# Designing a nanobody against Streptococcus ComR

The target is a ComR tetratricopeptide domain-containing protein from Streptococcus.

Target sequence: MLKPINHQIIEESTNYQHKLVVYVFEAKYYLEVENDKEKVEELYEKAIAFAKMLNDDILVKYLKMEKENDLARF

Starting nanobody: QVQLVESGGGSVQPGGSLRLSCVVSGYVSDILMEGWFRQVPGKGLEWVSGILILYGLRYYADSVKGRFTISQDNAKNTVYLQMNSLKPEDTAMYYCAALGWSEDKPSLRLYWGKGTQVTVSS

In silico complex, binder last:
């Protein structure tokens, strides 16, 4: 049984920047390895939420663009 | 071309140790996170361990916690996986993956190695 990568990393980190990087890493994994569009979208939405909590508007815009580009590949 | 090259795989008896290396070469300006995955033939890819490069934070799957240690040498663009107390169920092809920012493109990419075989058998 595979354990989700982000569950363990998230539980061991409280920093929003750390959680954001992990979600992007996992989104790329599901994009390239599992071809799971729903997981890619879900993980990007979580990363964007953490970028909003950081109040980083430039990063929010970047992650939304990256999400759009990756979802278009399906 | 960006390449990840794993090394250090091999055959050992149960209880033995191996150290895997993952070297990044090519045009990658910043690596944010590296991870190790493994695959047994006929099964899916399993996450093993990861490290947030900028922060030095290390993470492990429950199945390897306490036995495996991930570490980094940023001067050499290398991440290591020290594997101790190896069991037959650790037998797999081990892949490293890195999330990095290329100076050539304003985008994040996930780079993969070709894998190194680890075999644990009596």
């Amino acid at each position: 049984m595979l354990k989700p990568i982000n569950h363990q990393i998230i539980e061991e980190s409280t920093n929003y920047q750390h959680k954001l990087v992990v979600y992007v890493f996992e989104a790329k994994y599901y994009l390239e390895v599992e071809n799971d569009k729903e997981k890619v979208e879900e993980l990007y939405e979580k990363a964007i939420a953490f970028a909003k909590m950081l109040n980083d508007d430039i990063l929010v815009k970047y992650l939304k663009m990256e999400k759009e580009n990756d979802l278009a590949r399906f | 071309q960006v390449q990840l090259v794993e090394s250090g795989g091999g055959s050992v008896q149960p209880g033995g140790s191996l150290r895997l290396s993952c070297v990044v070469s090519g045009y990658v300006s910043d690596i944010l996170m590296e991870g190790w995955f493994r695959q047994v033939p006929g099964k899916g890819l399993e996450w093993v361990s990861g490290i947030l490069i900028l922060y030095g934070l290390r993470y492990y799957a429950d199945s390897v916690k306490g036995r495996f240690t991930i570490s980094q040498d940023n001067a050499k663009n290398t991440v290591y996986l020290q594997m101790n107390s190896l069991k037959p169920e650790d037998t797999a092809m081990y892949y490293c993956a890195a999330l990095g920012w290329s100076e050539d493109k304003p985008s994040l990419r996930l780079y993969w190695g070709k894998g190194t075989q680890v075999t644990v058998s009596s």

All structures here are modelled, so every effect on binding is a prediction, not a measurement.

## Y55H

The binder's Tyr55, in CDR2, hydrogen-bonds to target Gln17 and rests against target His18. What happens with histidine there?

Predicted binding is much weaker, and no reliable complex emerges. The smaller ring may be unable to reproduce tyrosine's contacts.

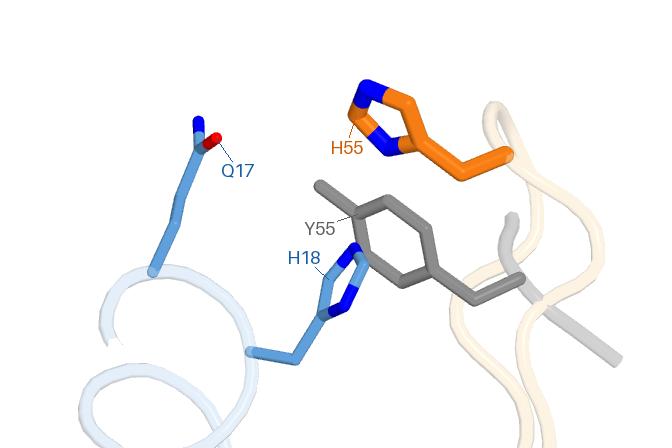
Y55H beside target Gln17 and His18, with the old side chain gray, the new one orange and target residues blue. Only one of the repeated predictions is pictured each time, with dashes for its possible hydrogen bonds; the text goes by what most predictions agree on, which may be fewer bonds.

## L57P

The binder's Leu57, also in CDR2, lies against target His18. How does proline fare?

The design ranks far lower, and its placement is uncertain. Proline restricts the backbone, which may be costly in this sequence context.

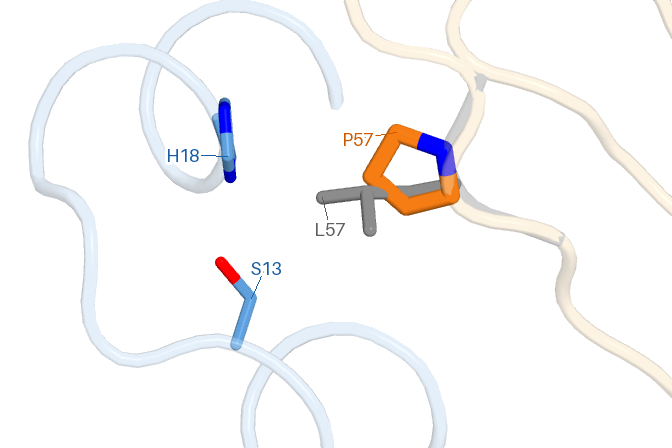
L57P laid onto the baseline pose, near target Ser13 and His18.

## Y55W, L99E, L108F, L110M

Binder Tyr55 meets target Gln17 and His18. In CDR3, Leu99 touches target Val24 and Phe25, Leu108's backbone hydrogen-bonds to target Lys28 and Tyr62, and Leu110 touches target Phe25, Lys28 and Tyr29. What follows from replacing all four?

The predicted loss is large, leaving no dependable binding geometry. Burying glutamate's charge against nonpolar residues is a plausible cause, though this step does not isolate it.

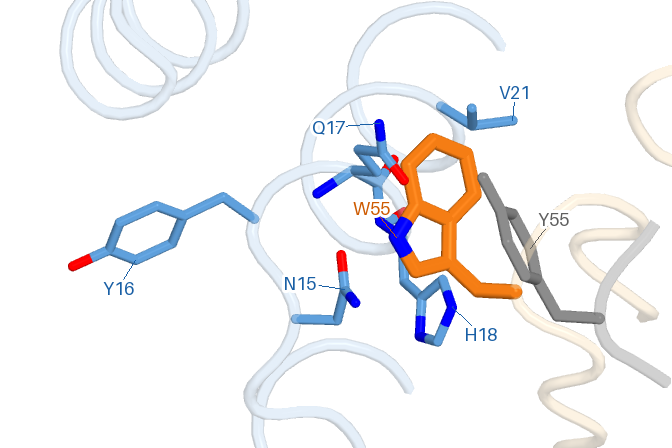
Y55W laid onto the baseline pose, near target Gln17, His18 and Val21.

## Y59T

The binder's Tyr59, in CDR2, leans on target Ile9. What does threonine do?

The modelled interface deteriorates sharply, with no clear docking position. Threonine probably lacks the aromatic ring's reach.

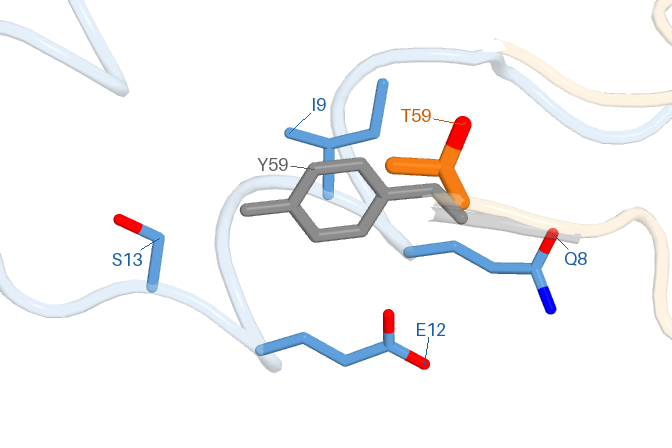
Y59T laid onto the baseline pose, near target Gln8, Ile9, Glu12 and Ser13.

## P106F

The binder's Pro106, in CDR3, only grazes target Tyr62. Does phenylalanine change anything?

It brings a predicted gain, and this design replaces the starting one as the baseline. Phe106 also just grazes that tyrosine, so contacts do not explain the result.

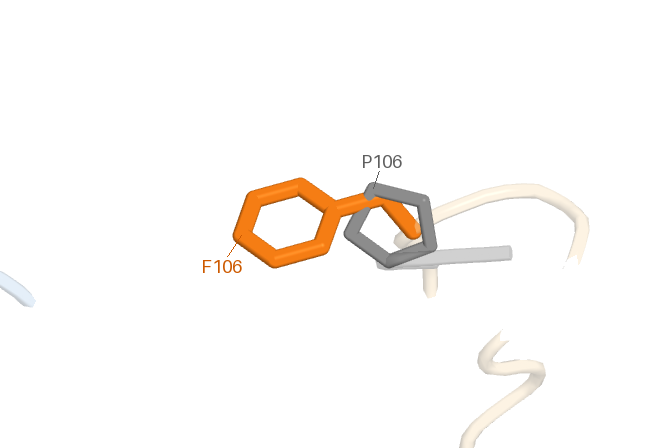
P106F, with no target residue close enough to be drawn.

## L57P, S107R

Binder Leu57 contacts target His18, while Ser107 in CDR3 brushes target Tyr62 and Glu66. How do proline and arginine fare together?

Predicted binding is stronger, and both replacements are kept. Pro57 still meets target His18. Arg107 forms salt bridges with target Glu66 and Asp70 and lies against Glu66 and Asn69, although the target's positive Lys28 and Arg73 are close. Binder Tyr55 loses its contacts, and binder Leu52 leaves target Val22.

The salt bridges may outweigh these costs, but arginine is not tested alone. Proline's earlier loss evidently depends on context.

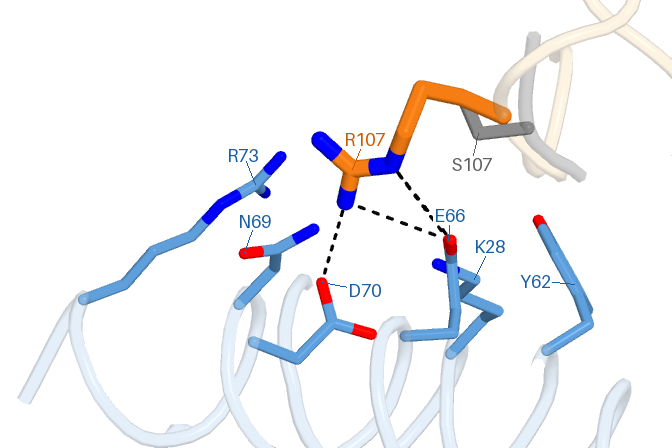
S107R among target Lys28, Tyr62, Glu66, Asn69, Asp70 and Arg73.

## L99Y

Binder Leu99 sits against target Val24 and Phe25. What is the effect of tyrosine?

The design is predicted to bind far more weakly and cannot be placed reliably. The site probably suits a nonpolar side chain of about leucine's size.

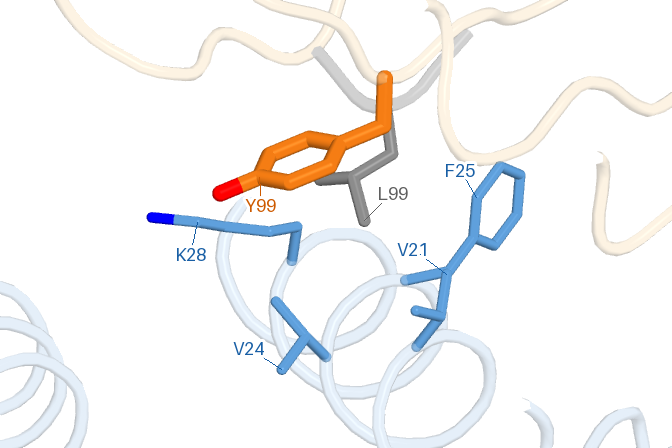
L99Y laid onto the baseline pose, near target Val21, Val24, Phe25 and Lys28.

## L110R

Binder Leu110 lies against target Phe25, Lys28 and Tyr29. What if it becomes arginine?

A large predicted loss follows, with no settled complex. Arginine likely disrupts nonpolar packing while bringing positive charge near the target's lysine.

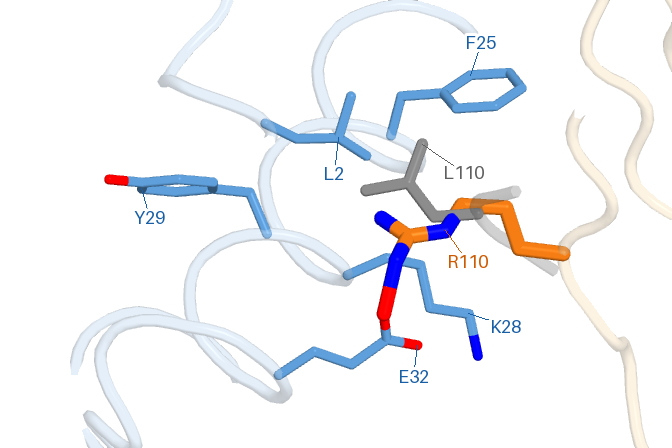
L110R near target Phe25, Lys28, Tyr29 and Glu32.

## L52I, Y55D, G100A

The binder's Leu52, in CDR2, touches target His18 and Val21. Its Tyr55 now has no steady partner, nor does Gly100 in CDR3. Where does this combination rank?

It ranks higher and becomes the baseline. Ile52 retains only target His18, and neither Asp55 nor Ala100 makes lasting contact, so the contacts leave the gain unexplained. Tyr55 may be easier to replace once disengaged.

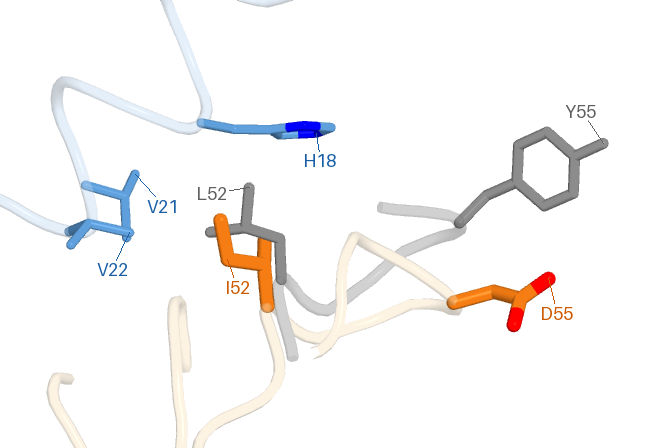
L52I and Y55D near target His18, Val21 and Val22.

## I52G, W101F, L108W

Binder Ile52 touches target His18. In CDR3, Trp101 and Leu108 rest on target Tyr62, and Leu108's backbone bonds to target Lys28 and Tyr62. How does the interface respond to resizing all three?

The modelled interface deteriorates greatly, and no trustworthy arrangement remains. Glycine removes a packing side chain and tryptophan may crowd position 108, but their effects cannot be separated.

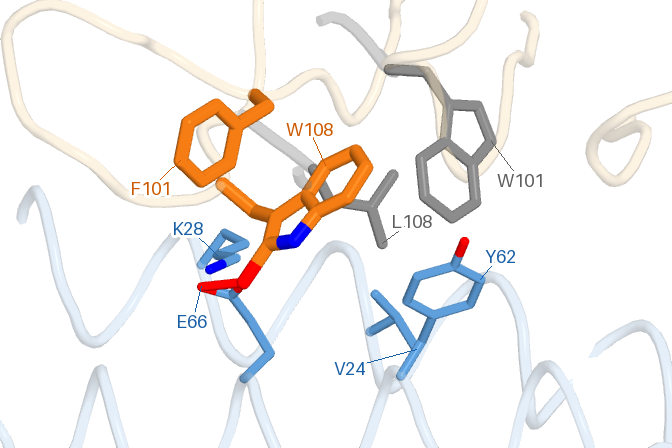
L108W and W101F near target Val24, Lys28, Tyr62 and Glu66.

## S29F, E34V, L54A, R58T

In the binder's CDR1, Glu34 skims target Phe25. Its Ser29, like Leu54 and Arg58 in CDR2, lacks steady contact. What do these replacements yield?

The design is predicted to bind more tightly, and all four carry forward. The new residues engage the target no more than the old, though binder Ile52 gains target Val21. Removing a charge near target Phe25 may help, but no single replacement can be credited.

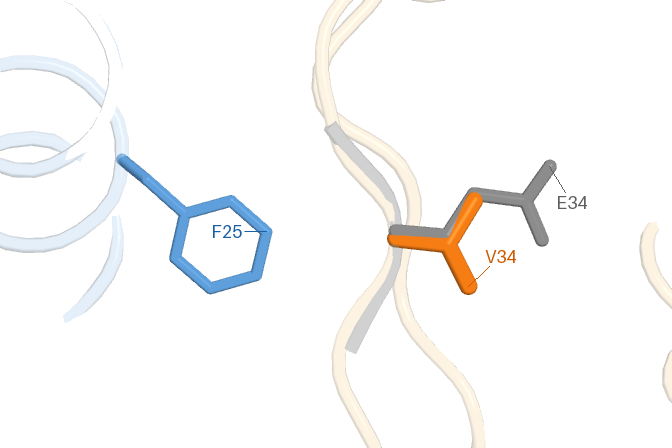
E34V beside target Phe25.

## P57S, W101L, D104R, F106L

Binder Pro57 touches target His18, and binder Trp101 touches target Tyr62. In CDR3, Phe106 grazes target Tyr62 and Glu66, while Asp104 has no steady partner. What comes of this step?

Predicted binding is much weaker. Leu106 gains a backbone hydrogen bond to target Tyr62, but Ser57 and Leu101 only brush their partners, and Arg104 stays unengaged. Lost packing or the charge reversal may contribute.

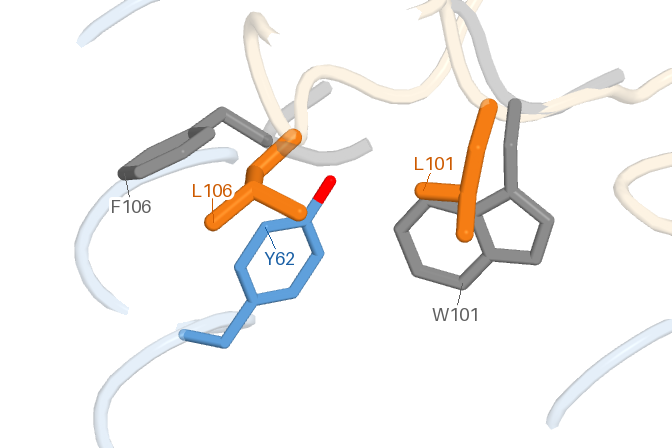
F106L and W101L beside target Tyr62.

## S102N, E103L, D104R

The binder's Ser102, Glu103 and Asp104, all in CDR3, make no lasting target contact. Does replacing them matter?

The design ranks lower. The new residues remain unengaged, while binder Trp47 and Tyr59 pick up target Ile5 and Ile9, respectively. These contacts do not account for the loss.

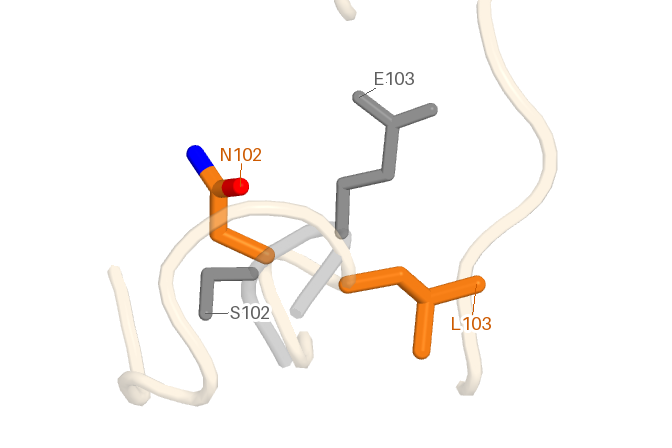
S102N and E103L, with no target residue close enough to be drawn.

## L32I, R107Y, L108V, L110V

The binder's Leu32, in CDR1, grazes target Val21, and its Arg107 pairs with target Glu66 and Asp70. Its Leu108 and Leu110 together cover target Phe25, Lys28, Tyr29 and Tyr62. How does this set fare?

The result is a large predicted loss, with the binding geometry unresolved. Tyrosine cannot form arginine's salt bridges and valine reaches less far than leucine, so either change could be responsible.

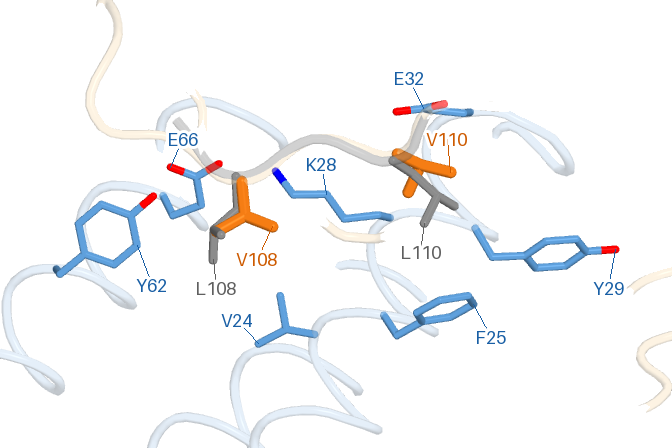
L108V and L110V laid onto the baseline pose, near target Phe25, Lys28, Tyr29 and Tyr62.

## G56S, W101L, K105T

Binder Trp101 rests on target Tyr62, while Gly56 in CDR2 and Lys105 in CDR3 lack steady partners. What happens when they change?

Predicted binding is about the same, and the baseline stays. Leu101 only skims target Tyr62, and Ser56 and Thr105 remain unengaged. The large ring seems dispensable here, suggesting that W101L alone does not explain the earlier loss involving it.

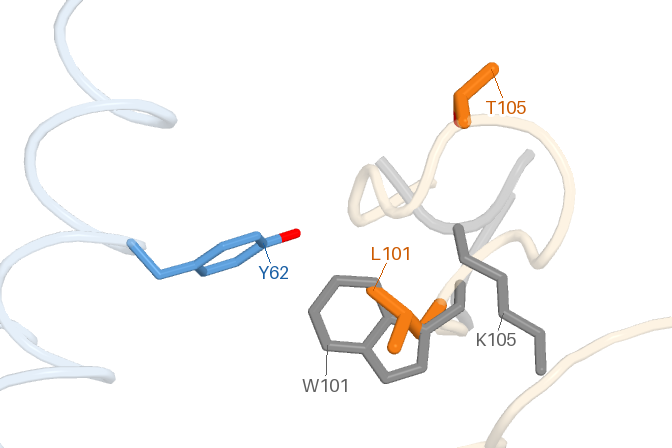
W101L and K105T with target Tyr62.

## D55S, Y59N, R109W

Binder Asp55 now hydrogen-bonds to target His18, and binder Tyr59 lies on target Val22. Arg109 in CDR3 has no steady contact. What does this step do?

The design ranks far lower and finds no convincing placement. As with Y59T, losing the aromatic ring may remove useful packing, though the other replacements could also contribute.

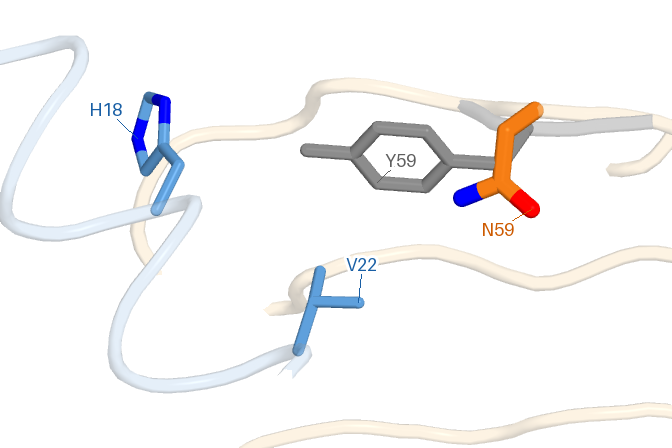
Y59N laid onto the baseline pose, near target His18 and Val22.

## L99S, L110R

Binder Leu99 and Leu110 together cover target Val24, Phe25, Lys28 and Tyr29. How do serine and arginine compare?

Predicted binding is far weaker, with no well-defined complex. L110R already causes a large loss alone, so serine's share is unknown, but both probably suit this largely nonpolar patch poorly.

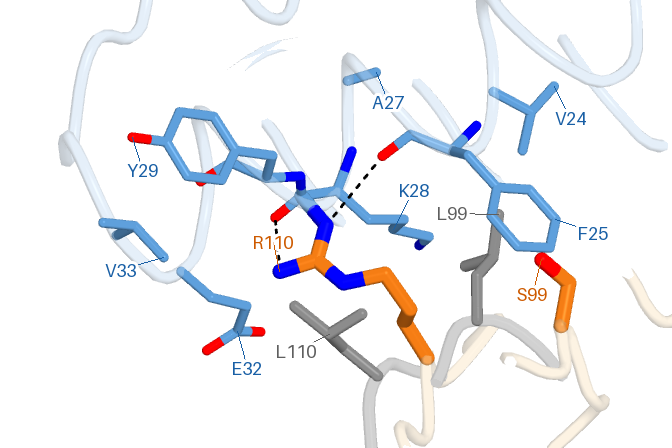
L110R and L99S near target Val24, Phe25, Lys28 and Tyr29.

## The resulting design

The best design carries S29F, E34V, L52I, L54A, Y55D, L57P, R58T, G100A, P106F and S107R. It ranks far higher than the start, and its interface is modelled with confidence.

Final nanobody: QVQLVESGGGSVQPGGSLRLSCVVSGYVFDILMVGWFRQVPGKGLEWVSGIIIADGPTYYADSVKGRFTISQDNAKNTVYLQMNSLKPEDTAMYYCAALAWSEDKFRLRLYWGKGTQVTVSS

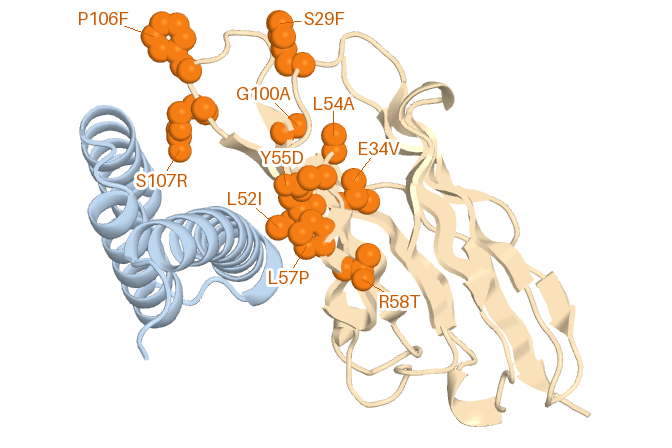
The final complex, with the target pale blue, the binder pale orange and side chains that differ from the start as orange spheres.

## What this target wants from a binder

The predictions favor nonpolar cover for the target's helical face at Val21, Val22, Val24, Phe25, Tyr29 and Val33. The binder supplies it through Met33, Leu99 and Leu110, along with framework Phe37, Leu45 and Trp112, which also hydrogen-bonds to target Glu32.

Around target His18, Val21 and Val22, the favored binder offers packing from Ile52, Pro57 and an aromatic Tyr59, plus a hydrogen bond from Asp55. The choices at 55 and 57 appear to depend on the surrounding sequence. In CDR3, a positive Arg107 complements target Glu66 and Asp70, and Leu108 rests on target Tyr62 while its backbone bonds to that residue and target Lys28. Binder position 101 seems more tolerant.

The predictions argue against tyrosine at binder position 99, arginine at 110 and small polar residues at 59. Less directly, the combined steps warn against polar or charged residues at 99 and against resizing Leu108.